How can a nanobody grip a surface where acidic side chains sit beside hydrophobic ones and exposed backbone? Covering nonpolar groups is generally favorable, but burying polar groups costs energy unless they find partners. The target here, a STAS/SEC14 domain-containing protein from Chloroherpeton thalassium, poses that problem. All structures and changes in binding below are predictions, not measurements.

Target: MNSKYLMSENNQPETRFNITPDEKHLYLQIRVFQPITNDLVIHLVRAIVQTSRSHKLQKQLLDLRGIKQLQKSYQLYDPIHHGLMNFRALFKFQIAIVVSPSETPPDFIQTIFVKNGMNIKLFEDEAEALTWLDINS

Starting nanobody: DVQLVESGGGVVQPGGSLRLSCVASGYPVSSFSMGWYRQAPGKEREKVAHIYITGSISYADSAKGRFTISRDESKNTVYLQMNSLRPEDTAAYYCRAFASDKYKVYWGQGTLVTVSS

A model of the two together, with the target as the first chain:
């Protein structure tokens, strides 16, 4: 059995997020357990690219349900200043992001990622997200 | 354009019942992730009940067993049936809807519920 296994930069087990292929190996399941910081985003993107290549999967379900104050966590993120656009593989990905219902939508996704040409969409329903990824065919 | 219009609020005695309606226009309710929120004076707005596109339902602890959310696609309406009402249920109740392809949360203007003896 192939173990999904993520190590931090200091060779310690990654505890901030988890990336696993789904049972049928059609997409990556990504769950984040801590508030979104610039450091977390950089490490998460690196891990997604690495895992995507290892499993040959370009569709991703990013589960952000349960992260408190999600909108405030993104206030200072700038993908140009953090070099996120240097990961050309991101532009081949289809990423469905699932969030809990909140008072206002986290609009950072449209402003930062969609306007920069990434194929990303926000959902409050996991099943709707999987349909958009064309997984439940 | 999407619009949400709530109705059904009013004044009721403790133990009474009310049914709130949220009529949507400009988008089918079956494609919204929809819910009811409430805000009492001086307090933050809080979730009461939510119905997902799949039909899955979530309730706040304060609403469980007393409130029922439902959806009627033929009338493009979401309902909140509120039973066994208590004075602490007194608030403005707001319908909320989210549609993924619009990247927008929509709010109604609210309907007032007052539970008083």
């Amino acid at each position: 059995m192939n173990s999904k296994y993520l190590m931090s930069e200091n060779n310690q087990p990654e505890t901030r997020f988890n990336i696993t292929p789904d049972e049928k190996h059609l997409y990556l399941q990504i769950r984040v357990f801590q508030p979104i910081t610039n450091d977390l985003v950089i490490h998460l993107v690196r891990a997604i690219v690495q895992t995507s290549r290892s499993h040959k999967l370009q569709k991703q379900l990013l589960d952000l349900r349960g992260i408190k104050q999600l909108q405030k966590s993104y206030q200072l993120y700038d993908p140009i200043h953090h070099g996120l656009m240097n990961f050309r593989a991101l532009f081949k990905f289809q990423i469905a992001i699932v969030v809990s219902p909140s008072e206002t939508p986290p609009d950072f996704i449209q402003t930062i990622f969609v306007k920069n040409g990434m194929n990303i969409k926000l959902f409050e329903d996991e099943a709707e997200a999987l349909t958009w990824l064309d997984i439940n065919s | 354009d999407v619009q949400l219009v709530e109705s059904g609020g009013g004044v009721v005695q403790p133990g009474g019942s009310l049914r709130l309606s949220c009529v949507a226009s400009g988008y089918p309710v079956s494609s919204f992730s929809m819910g009811w929120y409430r805000q009492a004076p001086g307090k933050e707005r809080e979730k009461v009940a939510h119905i997902y596109i799949t039909g899955s339902i979530s309730y706040a602890d304060s609403a469980k067993g007393r409130f029922t959310i439902s959806r009627d696609e033929s009338k493009n309406t979401v309902y909140l049936q509120m039973n066994s009402l208590r004075p602490e249920d007194t608030a403005a109740y707001y319908c909320r809807a989210f549609a993924s392809d619009k990247y927008k949360v929509y709010w109604g203007q609210g309907t007032l519920v007052t539970v008083s003896s």

Numbering is sequential along each chain rather than by an antibody scheme. Mutations are always in the binder, and the parent is the best design so far.

## Variant 1

Y103 in CDR3 lies against target I109, Q110 and L122. What does Y103->N do?

Predicted binding is improved, and this becomes the parent. Asparagine touches only target Q110, while binder D101 gains a salt bridge to target K121. Removing the ring may let the loop settle differently.

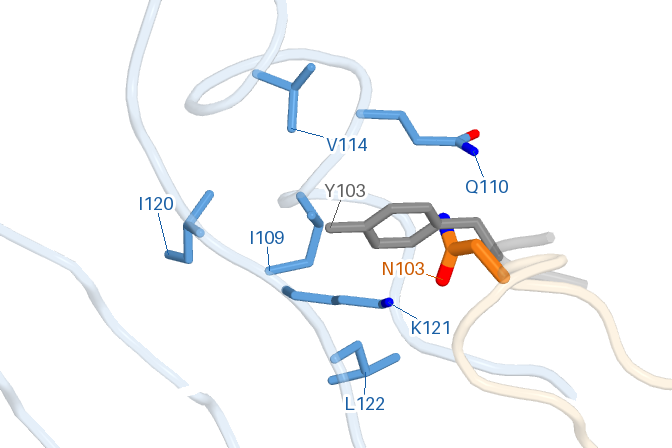
Y103->N near target I109, Q110 and L122, with the old side chain gray, the new one orange and target residues blue. Dashes in these pictures mark polar contacts in a single prediction; the discussion ignores those that don't recur across predictions.

## Variant 2

S33 in CDR1 hydrogen-bonds to target E124, and R96 in CDR3 forms a salt bridge with it. S100 contacts target L122, F123 and E128. How does S33->N + R96->K + S100->Y fare?

It scores far below the parent, and the model cannot place it reliably. Disturbing both polar partners of E124 may be costly, but the bulky tyrosine could also be responsible.

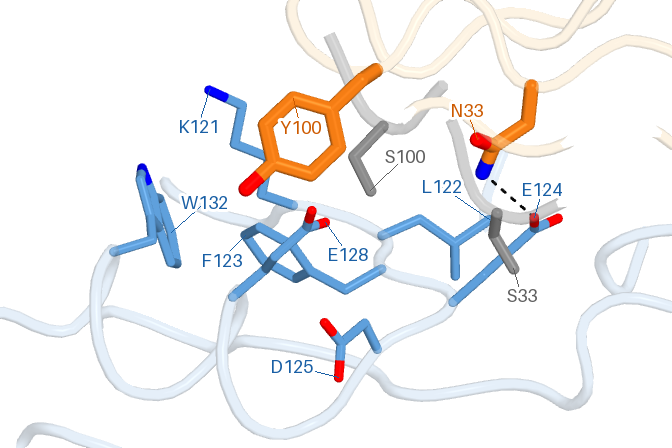
S100->Y and S33->N near target F123, E124 and E128.

## Variant 3

F32 in CDR1 and K102 in CDR3 make no lasting target contact, while N103 touches target Q110. What follows from F32->L + K102->R + N103->Q?

The set is computed to be favorable and is carried forward. L32 and R102 still lack steady contacts. Q103 lies against target K121 and L122 and hydrogen-bonds to the L122 backbone, while binder S100 loses its bond there and D101 its salt bridge. Glutamine's longer reach plausibly helps, though it is not tested alone.

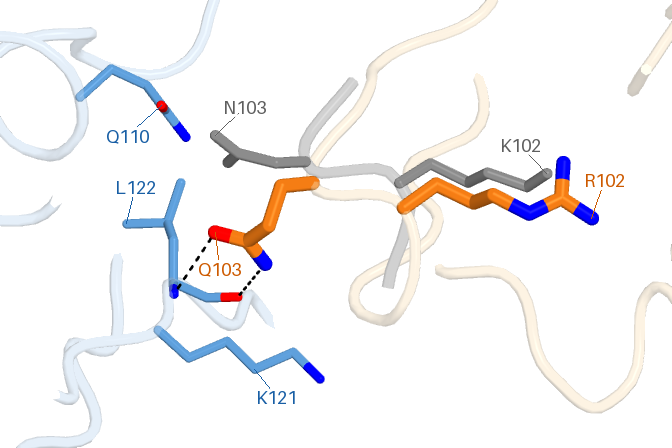
N103->Q and K102->R near target Q110, K121 and L122.

## Variant 4

Y52 in CDR2 covers target P101, E124 and D125. In CDR3, D101 grazes target K121 and Q103 bonds to the target L122 backbone. What about Y52->W + D101->K + Q103->D?

This variant is much less likely to bind, by the model, and has no dependable pose. Lysine might repel K121, and aspartate cannot donate a hydrogen bond as glutamine does, but the effects cannot be separated.

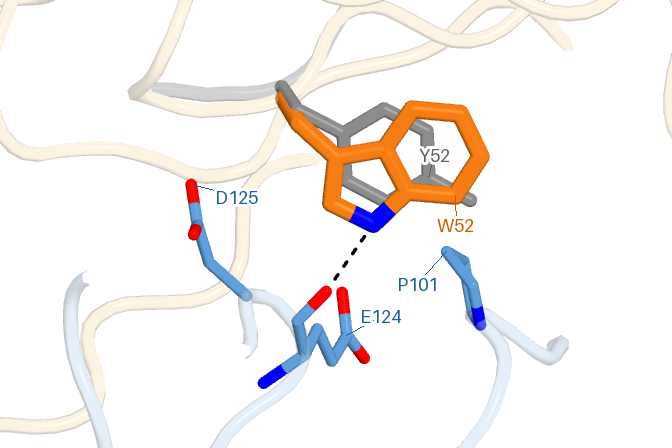
Y52->W near target P101, E124 and D125.

## Variant 5

I53 in CDR2 rests on target D125 and hydrogen-bonds to it through the backbone. Does I53->V matter?

Predicted binding is essentially unchanged, so the parent stays. Valine keeps both interactions and also touches target E128. A backbone bond can survive such a modest trim of the side chain.

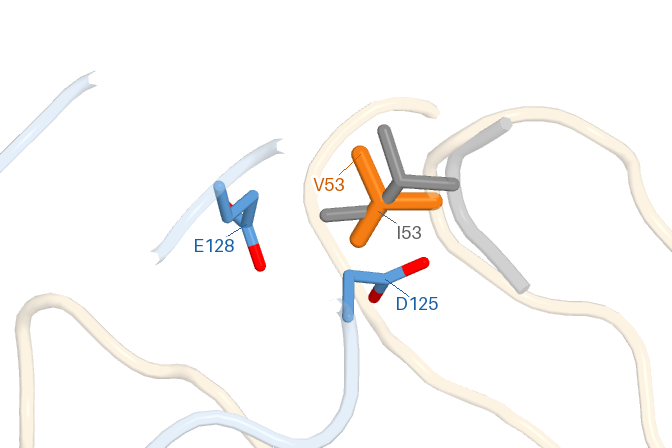
I53->V near target D125 and E128.

## Variant 6

S100 sits against target F123 and hydrogen-bonds to target E128. What is the effect of S100->G?

The mutation is expected to hurt. Glycine loses both contacts and only brushes target K121. Lost packing, the missing hydroxyl or a more flexible loop could each contribute.

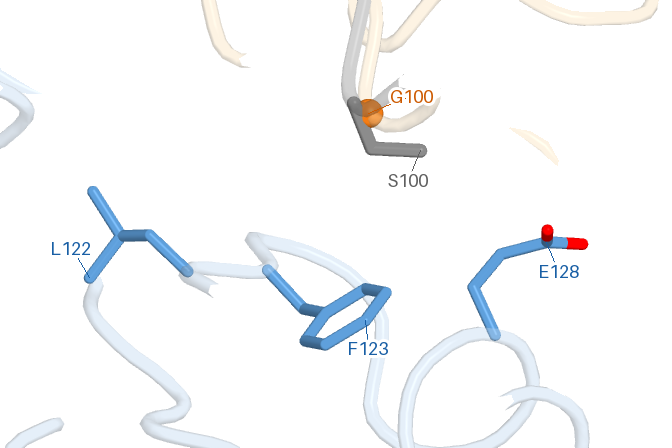
S100->G near target L122, F123 and E128.

## Variant 7

S31 in CDR1 has no persistent contact with the target. What does S31->R change?

It scores level with the parent and is not kept. Arginine only grazes target E128, although framework R45 gains a salt bridge to target E103. A nearby opposite charge apparently does not guarantee a useful pairing.

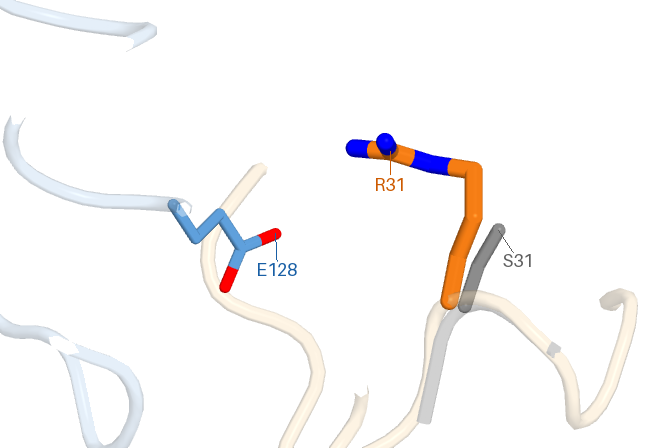
S31->R near target E128.

## Variant 8

S31 and CDR3 residue A99 lack steady contacts, while I53 meets target D125. How does S31->R + I53->V + A99->S compare?

It scores above the parent and replaces it. R31 now forms a salt bridge with target E128, V53 lies against E128, and binder T54 hydrogen-bonds to target D125. S99 makes no steady contact. Since the first two mutations are neutral singly, either they cooperate or S99 contributes indirectly, perhaps through loop shape.

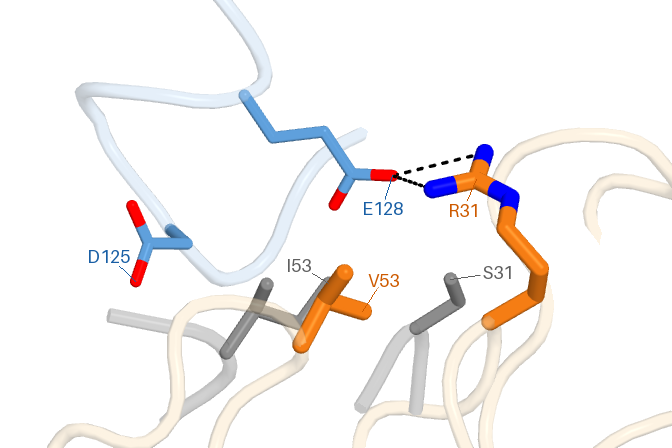
I53->V and S31->R near target D125 and E128.

## Variant 9

F98 in CDR3 nestles against target T104, L122, F123 and E124. What happens with F98->P?

Predicted binding is sharply reduced, and no convincing complex emerges. Proline removes a broad aromatic surface and restricts the backbone, either of which could disrupt the center of the interface.

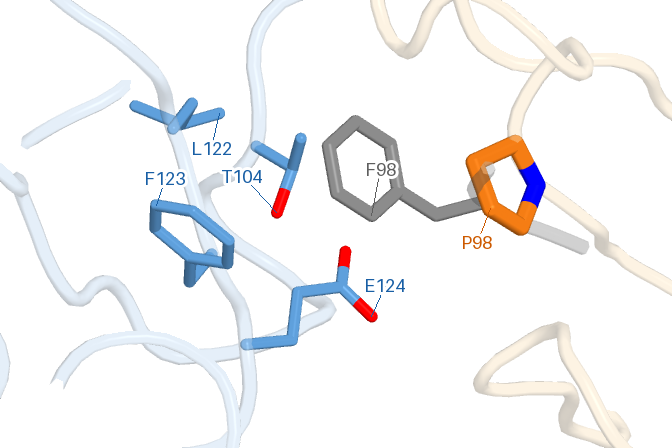
F98->P laid onto the parent's pose, near target T104, L122, F123 and E124.

## Variant 10

Y52 covers target P101, E124 and D125, and V53 touches target E128. Q103 contacts target I109, K121 and L122. What comes of Y52->K + V53->Y + Q103->L?

The combination is computed to be strongly unfavorable, with its placement uncertain. Lysine gives up the ring, tyrosine adds bulk, and leucine cannot make glutamine's hydrogen bond. Any of these might be the cause.

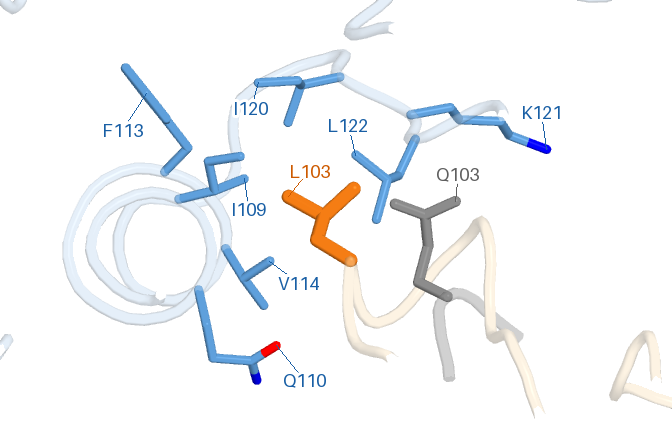
Q103->L near target I109, K121 and L122.

## Variant 11

S33 touches and hydrogen-bonds to target E124. How does S33->M fare?

It scores far below the parent. Methionine contacts target P101 and E124 without the hydrogen bond, and binder R31 loses its salt bridge to target E128. A long nonpolar side chain probably crowds this spot and deprives the carboxylate of a partner.

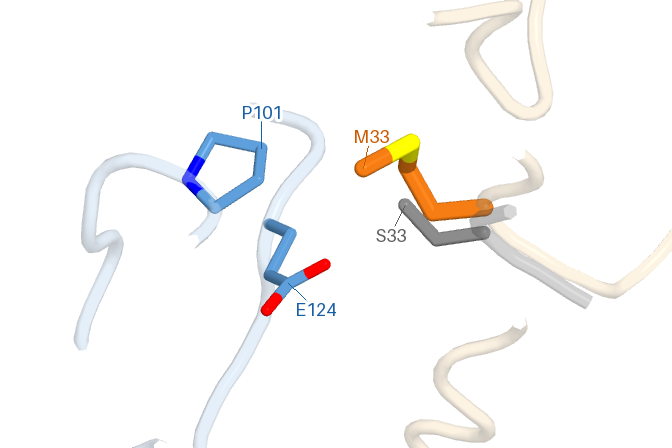
S33->M near target P101 and E124.

## Variant 12

S33 bonds to target E124, Y52 covers target P101, E124 and D125, and R102 skims target I109. What does S33->N + Y52->W + R102->K do?

Predicted binding is reduced. N33 hydrogen-bonds to target E128 instead of E124, W52 keeps tyrosine's contacts and adds a bond to the E124 backbone, and K102 makes no steady contact. Losing serine's bond may matter, as with methionine, but no mutation is isolated.

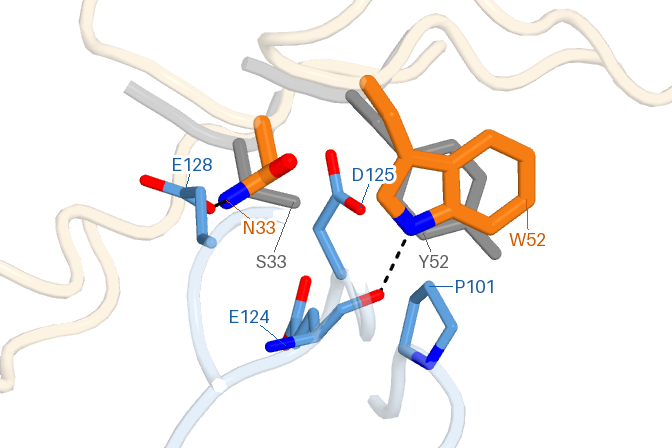
Y52->W and S33->N near target P101, E124, D125 and E128.

## Variant 13

Q103 lies along target I109, K121 and L122, bonding to the L122 backbone. What is the effect of Q103->Y, which restores the starting residue?

The variant is less likely to bind, by the model. Tyrosine contacts target P105, I109, Q110 and L122 and bonds to the P106 backbone, but binder R31 loses its salt bridge and binder F98 leaves target T104. Consistent with variant 1, the ring may shift the binder's fit despite making contacts of its own.

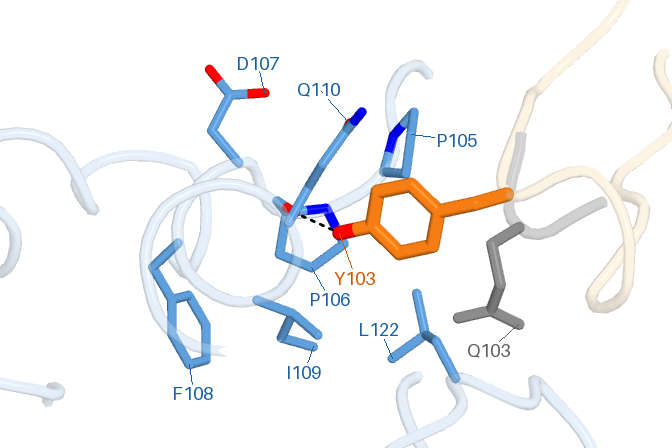
Q103->Y near target P105, P106, I109, Q110 and L122.

## Variant 14

S100 rests on target F123 and hydrogen-bonds to target E128 and, through its backbone, to target K121. What does S100->A change?

It scores about the same as the parent, which stays. Alanine loses both bonds but keeps the F123 contact. Set beside glycine's result, this suggests that a small side chain, for packing or backbone restraint, matters more than the hydroxyl.

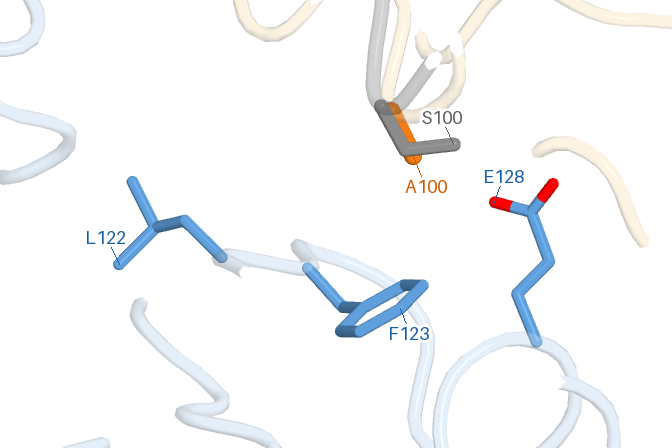
S100->A near target L122, F123 and E128.

## Variant 15

R31 pairs with target E128, R96 contacts target P101, T104 and E124, and F98 spans target T104 and L122 to E124. How does R31->N + R96->V + F98->R compare?

It is expected to hurt severely, and the model finds no trustworthy arrangement. Two salt bridges and the central ring are removed together, so their individual costs are unknown.

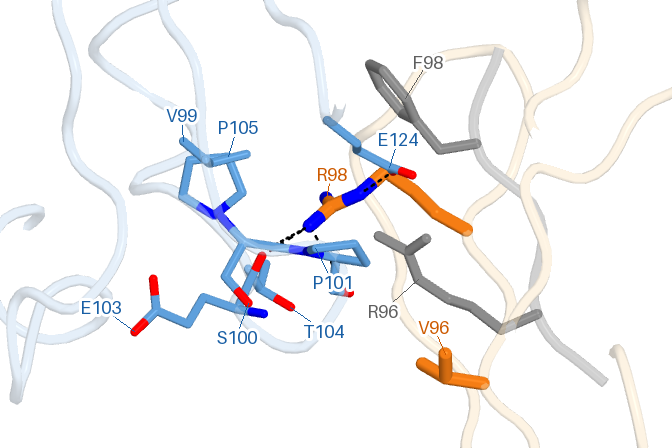
F98->R and R96->V near target P101, T104 and E124.

## What the target wants

Variant 8 is the best design overall and scores far above the start. It carries S31->R + F32->L + I53->V + A99->S + K102->R + Y103->Q.

Final nanobody: DVQLVESGGGVVQPGGSLRLSCVASGYPVSRLSMGWYRQAPGKEREKVAHIYVTGSISYADSAKGRFTISRDESKNTVYLQMNSLRPEDTAAYYCRAFSSDRQKVYWGQGTLVTVSS

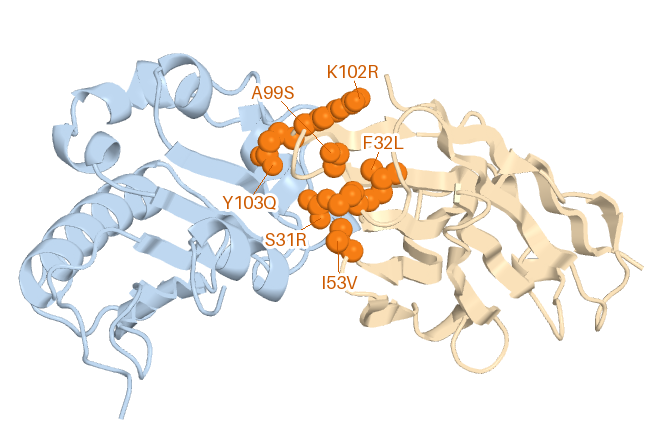
The final complex, with the target pale blue, the binder pale orange and side chains that differ from the start as orange spheres.

The predictions favor polar partners for the target's acidic patch: binder S33 and R96 for E124, T54 for D125, and R31 for E128, though R31 brings no gain alone. They favor keeping the binder's aromatic rings, with Y52 over target P101 and F98 against target L122 and F123. The evidence for R96 and Y52 comes only from contacts and combined mutations.

In CDR3, the model prefers serine or alanine at 100 and an amide side chain at 103, where glutamine reaches the target L122 backbone. The clearest things to avoid are methionine at 33, proline at 98, glycine at 100 and tyrosine at 103.